User: The target is the flagellar protein FlgN from Rhodoblastus.

Target sequence: MTHSNVQSARALSQVNVHAAFADVISRVESIIEQETALLRENRAVHLVEFNTRKQQSLLELNRILRSFSHADLKSVDRAGVSRLMEKLEANRDALAHHLRAMDEISSLVSRAMQEAESDGTYGRGGV

Starting binder: MKKKKKKKIIEELILLLLKKKKKQFKLARKLWKKQLKLIKYFYPELESDLGSGSDPGPDGGDDKDDKKKKKSKKKLKKKIKKFY

Expert: All structures here are modeled, so every effect on binding is a prediction, not a measurement.

User: What do K21->E and Q35->E do in the binder?

Expert: Binder K21 rests against target M102, and Q35 against target L88. The pair is predicted to be harmful, so the starting binder remains the working design. E21 keeps M102, while E35 trades L88 for target L58 and a hydrogen bond to target S57. A charge among those leucines may be costly, but the two mutations are not separated.

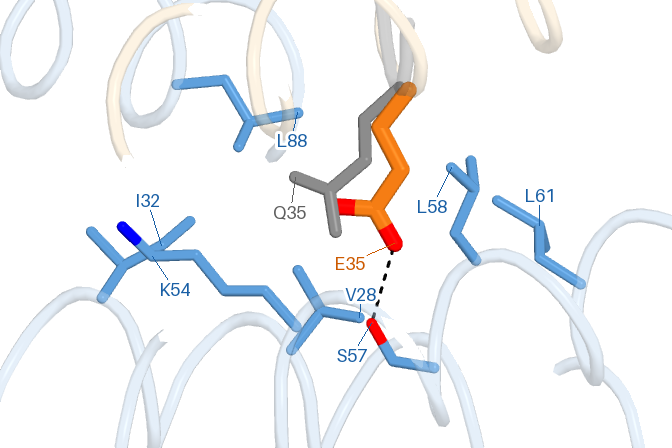
Q35->E, with the old side chain in gray, the new one in orange and target residues including S57, L58 and L88 in blue. Here and below, any dashes link polar atoms that lie close in one sampled model; some don't hold up in repeat predictions, and the text doesn't count them.

User: What about F25->Y with A28->H?

Expert: Binder F25 sits among target L39, L47, L95, H98, L99 and M102, and A28 also touches L95. Predicted affinity decreases sharply, and both mutations are dropped. The mutant has no reliable binding pose from which to read contacts. A hydroxyl in this largely hydrophobic pocket, a ring in place of alanine, or both may spoil the fit.

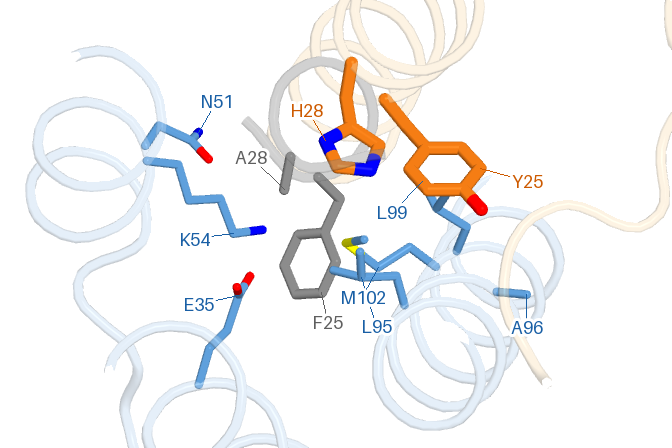
F25->Y and A28->H overlaid on the earlier pose, near target K54, L95, L99 and M102.

User: How does L18->F fare?

Expert: Binder L18, on the first helix, lies against target M102, I105 and S106. The mutation is predicted to be harmful, so leucine stays. The mutant's placement on the target is uncertain; perhaps a rigid ring suits this patch less well than a branched chain.

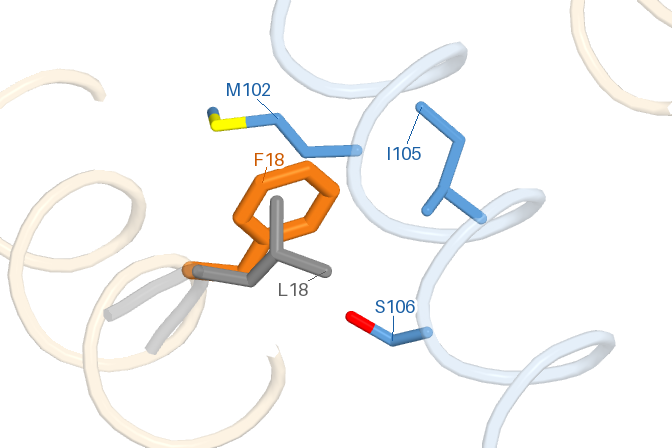
L18->F beside target M102, I105 and S106.

User: And L18->Y?

Expert: This replaces the same leucine against target M102, I105 and S106. Predicted affinity decreases, leaving the working design unchanged. Y18 keeps M102 and I105 but loses S106, and binder K22 separates from target L99. Both single mutants suggest that aromatic rings fit poorly here.

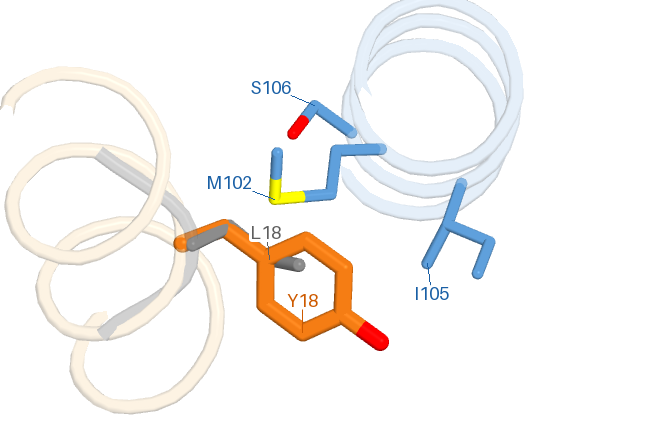
L18->Y beside target M102, I105 and S106.

User: What happens with A28->W and K34->S?

Expert: Binder A28 touches target L95, and K34 leans on target L58. This mutant is predicted to be very harmful and is set aside. No dependable pose emerges. Tryptophan's large ring may crowd the interface, although shortening K34 could also contribute.

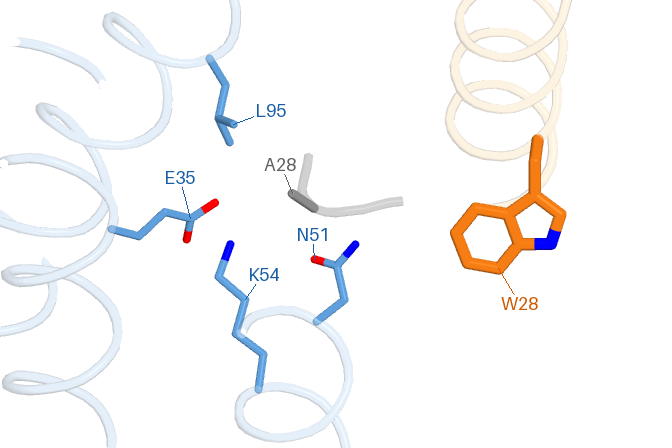
A28->W overlaid on the earlier pose, among target E35, N51, K54 and L95.

User: What does L36->Y do?

Expert: Binder L36 contacts target M85. Predicted affinity increases, and Y36 enters the working design. Tyrosine touches the same methionine, so the contacts alone do not explain the gain. Aromatic rings often pair well with methionine, which may be the reason.

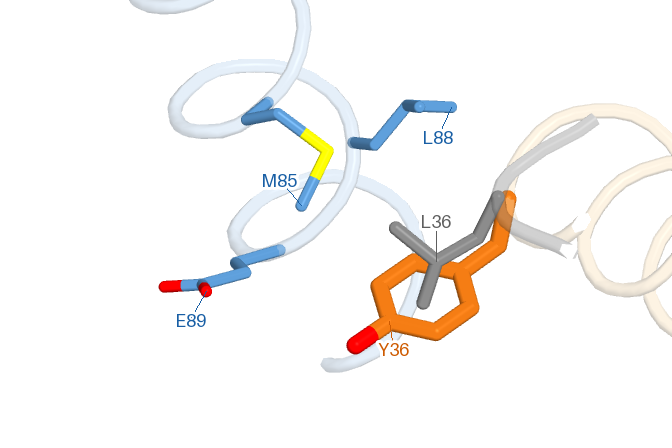
L36->Y near target M85, L88 and E89.

User: How about L15->F with L46->E?

Expert: Binder L15 lies against target S106 and V109, while L46, in a loop, only grazes target M85. The pair is predicted to be harmless, but brings no gain and is not kept. F15 retains just V109, and E46 has no lasting partner. Binder Y36 and I39 pick up target L88 and L61, respectively, while binder K8 and E11 lose target Y122. These shifts may cancel out.

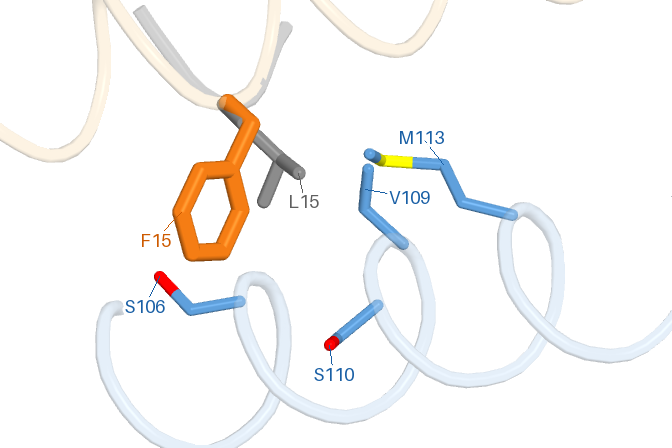
L15->F near target S106, V109, S110 and M113.

User: And Q35->V with P44->W?

Expert: Binder Q35 now touches target K54, L58 and L88, and loop residue P44 brushes target R78. Predicted affinity is about the same, so the working design stands. V35 keeps only L88, and W44 finds no stable contact. Gains elsewhere, including a hydrogen bond from binder W32 to target N91, may compensate.

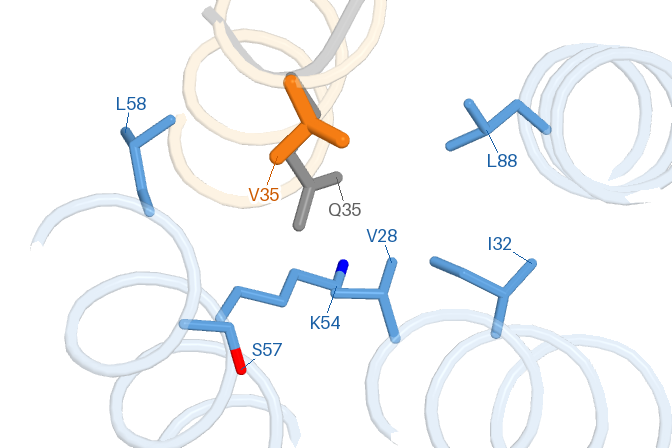
Q35->V near target K54, S57, L58 and L88.

User: What comes of L31->I and Y43->I?

Expert: Binder L31 sits against target N51, K54 and Q55, and loop residue Y43 against target V81 and S82. The pair is predicted to be helpful, and both mutations are carried forward. I31 has the same partners, I43 keeps V81, and binder L15 gains target M113. Isoleucine may fit better at either site, but the contacts reveal no clear cause.

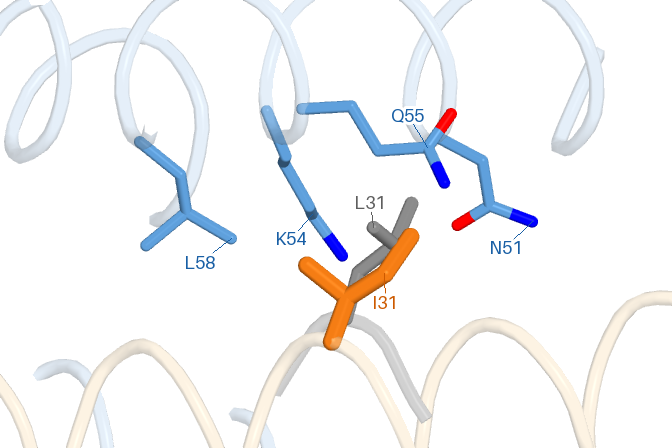
L31->I beside target N51, K54, Q55 and L58.

User: What about R29->I with W32->T?

Expert: Binder R29 has no consistent target partner. W32 touches target L88 and R92 and hydrogen bonds to the L88 backbone. Predicted affinity increases, and both mutations join the working design. I29 reaches target L95 and A96. T32 still touches L88 and R92, and hydrogen bonds to target K54 and N91. Binder K8 also gains a salt bridge to target E117, although binder K33 approaches the similarly charged R92. Added hydrophobic contact and new polar bonds could each contribute, so neither mutation takes sole credit.

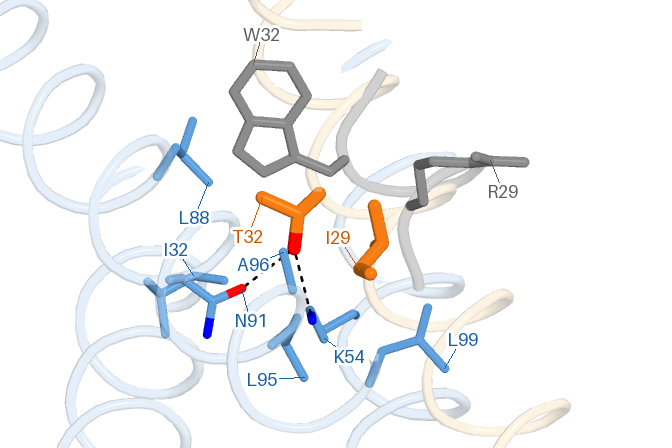
W32->T and R29->I near target K54, L88, N91, L95 and A96.

User: How do L18->R and I31->F fare?

Expert: Binder L18 covers target M102, I105 and S106, while I31 meets target N51, K54 and Q55. The mutant is predicted to be harmful and is discarded. F31 keeps those neighbors, but R18 only skims M102 and S106, and binder K4, K8 and E11 lose target Y122. Losing leucine's packing is a plausible cause, consistent with the other mutants at 18, though F31 may share the blame.

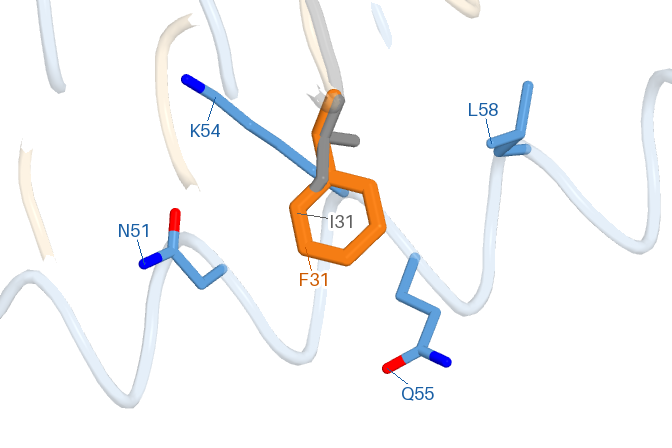
I31->F beside target N51, K54, Q55 and L58.

User: What does K4->L do?

Expert: Binder K4, early in the first helix, touches target Y122. The mutation is predicted to be harmless and is not adopted. L4 contacts target T121 instead, binder E11 gains target V109, and K8 loses its salt bridge to target E117. This edge of the interface seems not to depend on lysine at 4.

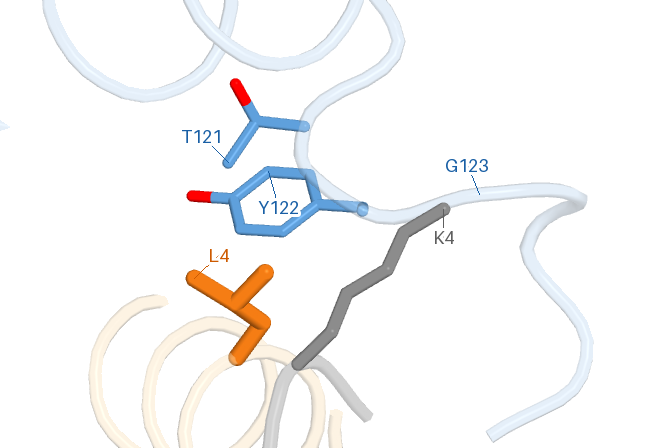
K4->L near target T121, Y122 and G123.

User: And Q24->R with A28->G?

Expert: Binder Q24 lies against target L47 and V48 and hydrogen bonds to target N51. A28 touches target L95, and its backbone bonds to target K54. Predicted affinity decreases steeply, so neither mutation is kept. The mutant cannot be placed reliably. Arginine may disrupt the bonding to N51, while glycine removes a packing methyl group and tends to destabilize helices; either could be responsible.

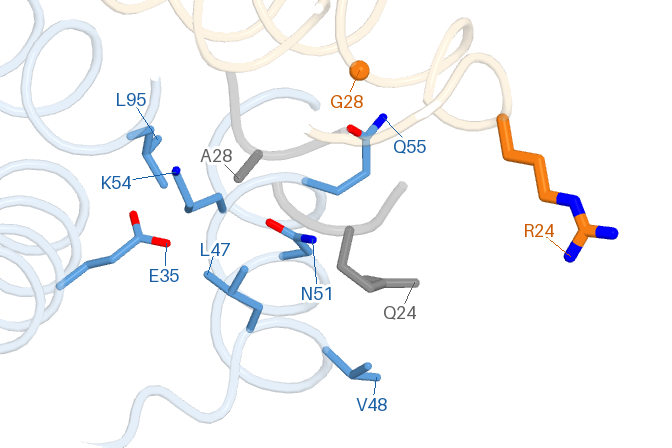
Q24->R and A28->G overlaid on the earlier pose, near target L47, V48, N51, K54 and L95.

User: What happens with K34->Q and Q35->L?

Expert: Both binder residues touch target L58. Q35 also contacts target L88 and hydrogen bonds to target S57 and the K54 backbone. Predicted affinity holds about level, and the working design stays. Q34 keeps L58, and L35 keeps L58 and L88 without the hydrogen bonds. Binder F25 gains target L99. Hydrophobic packing may make up for the missing bonds.

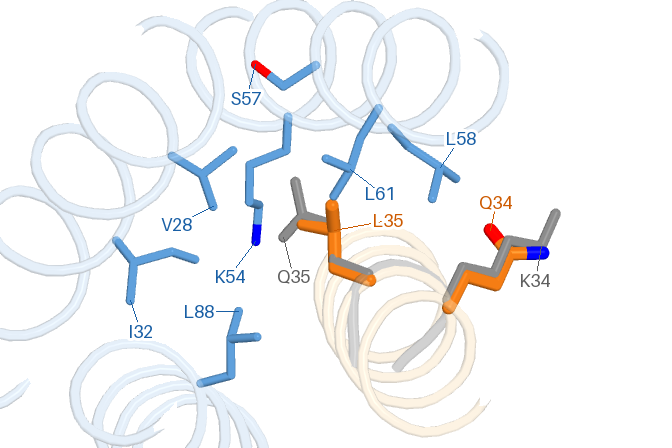
Q35->L and K34->Q near target K54, S57, L58 and L88.

User: How about E11->A with L46->I?

Expert: Binder E11 touches target M113 and hydrogen bonds to target Y122, while L46 has no persistent contact. Together they are predicted to be harmless, and neither is retained. A11 keeps M113, and I46 reaches target V81 and S82, but binder positions 4, 8 and 11 all lose Y122. A gain at one end of the interface may offset a loss at the other.

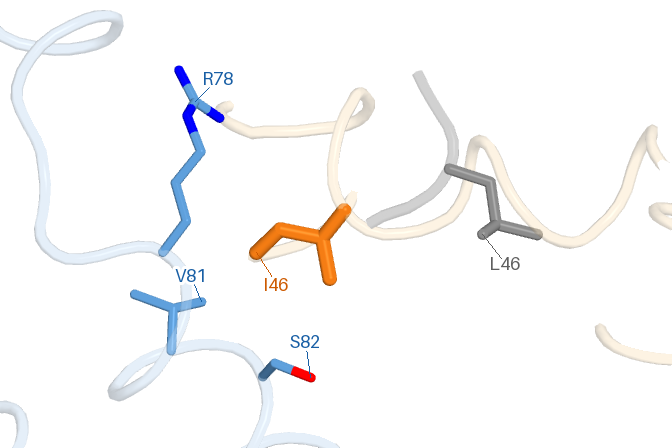
L46->I near target R78, V81 and S82, with the old binder overlaid on the new pose.

User: What comes of Q35->R and F83->L?

Expert: Binder Q35 bonds to target S57 and the K54 backbone, beside L58 and L88. F83, on the binder's second helix, rests on target E89 and R92. Predicted affinity decreases, and the pair is dropped. R35 preserves glutamine's contacts and adds target V28, but L83 has no stable partner, and binder A28 and T32 lose their hydrogen bonds to K54. The cost may come from a positive charge beside that lysine, from losing the ring at 83, or both.

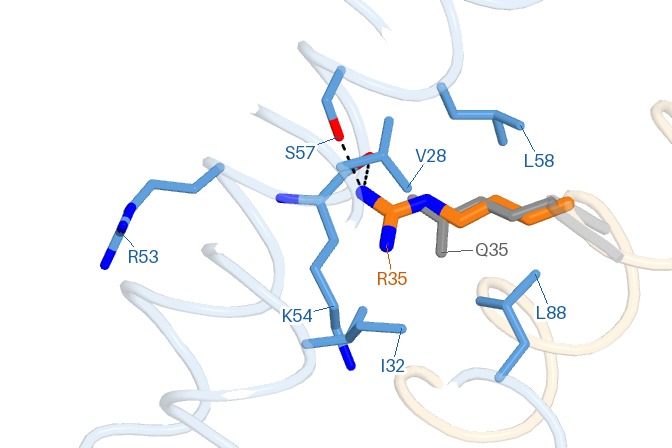
Q35->R near target V28, K54, S57, L58 and L88.

User: And M1->K with K2->A?

Expert: Binder M1 touches target V127, while K2 makes no regular contact. Predicted affinity is essentially unchanged, as is the working design. Neither new residue holds onto the target, suggesting that the V127 contact contributes little.

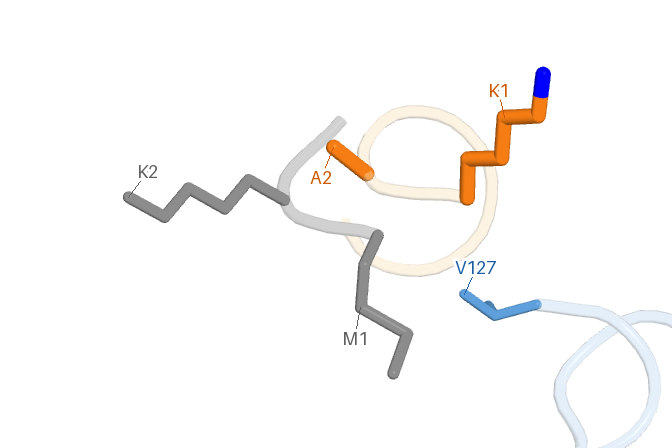
M1->K and K2->A near target V127, with the old binder overlaid on the new pose.

User: What about K2->I with A28->L?

Expert: Binder K2 has no settled partner, and A28 touches target L95 and bonds through its backbone to target K54. The mutant is predicted to be harmless and is not carried forward. I2 remains unengaged. L28 keeps alanine's contacts and adds packing against target F50, N51 and K54, while binder Q24 loses target V48 and L27 loses N51. Position 28 apparently accepts a larger aliphatic chain, at some cost to its neighbors.

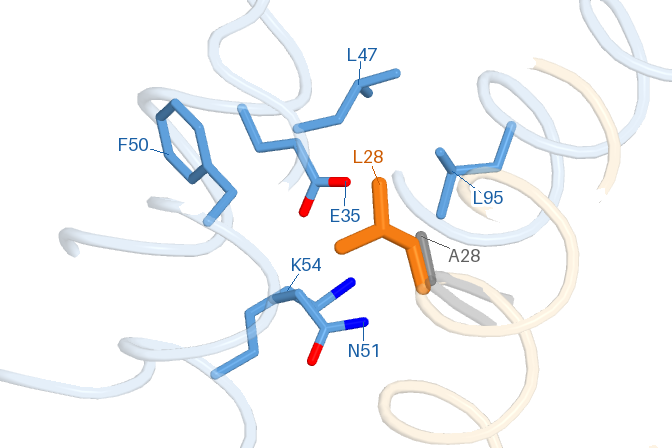
A28->L among target F50, N51, K54 and L95.

User: Which design is best overall?

Expert: It is the working design carrying R29->I, L31->I, W32->T, L36->Y and Y43->I. Predicted affinity increases greatly over the start, and the interface is modeled with confidence.

Its sequence: MKKKKKKKIIEELILLLLKKKKKQFKLAIKITKKQYKLIKYFIPELESDLGSGSDPGPDGGDDKDDKKKKKSKKKLKKKIKKFY

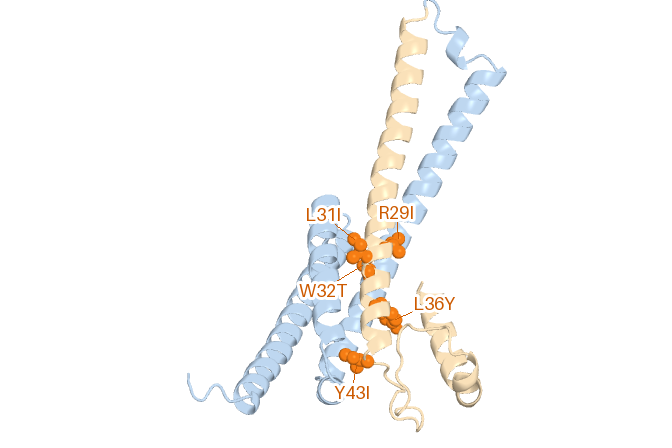
The final complex, with the target in pale blue, the binder in pale orange and the side chains changed from the start as orange spheres.

User: What does this target want from a binder?

Expert: The predictions favor a long helix with a mostly hydrophobic face. Binder L18 covers target M102 and I105, F25 fills the pocket around target L39, L47 and L95, and L38, I39 and F42 extend over target L61, L65 and M85. Polar side chains fit in between: binder Q24 bonds to target N51, T32 to target K54 and N91, and Q35 to target S57.

Tyrosine at binder position 36 is the only gain traced to a single mutation; in the final model it touches target M85 and L88 and hydrogen bonds to E89. Binder I29 with T32, and I31 with I43, are favored as pairs. Binder positions 1, 2, 4, 44 and 46 appear tolerant, and 35 accepts valine or leucine.

The predictions argue against aromatic rings at binder position 18. Less certainly, because these come from paired mutations, they disfavor arginine at 18 or 24, tyrosine at 25, rings or glycine at 28, and either charge at 35.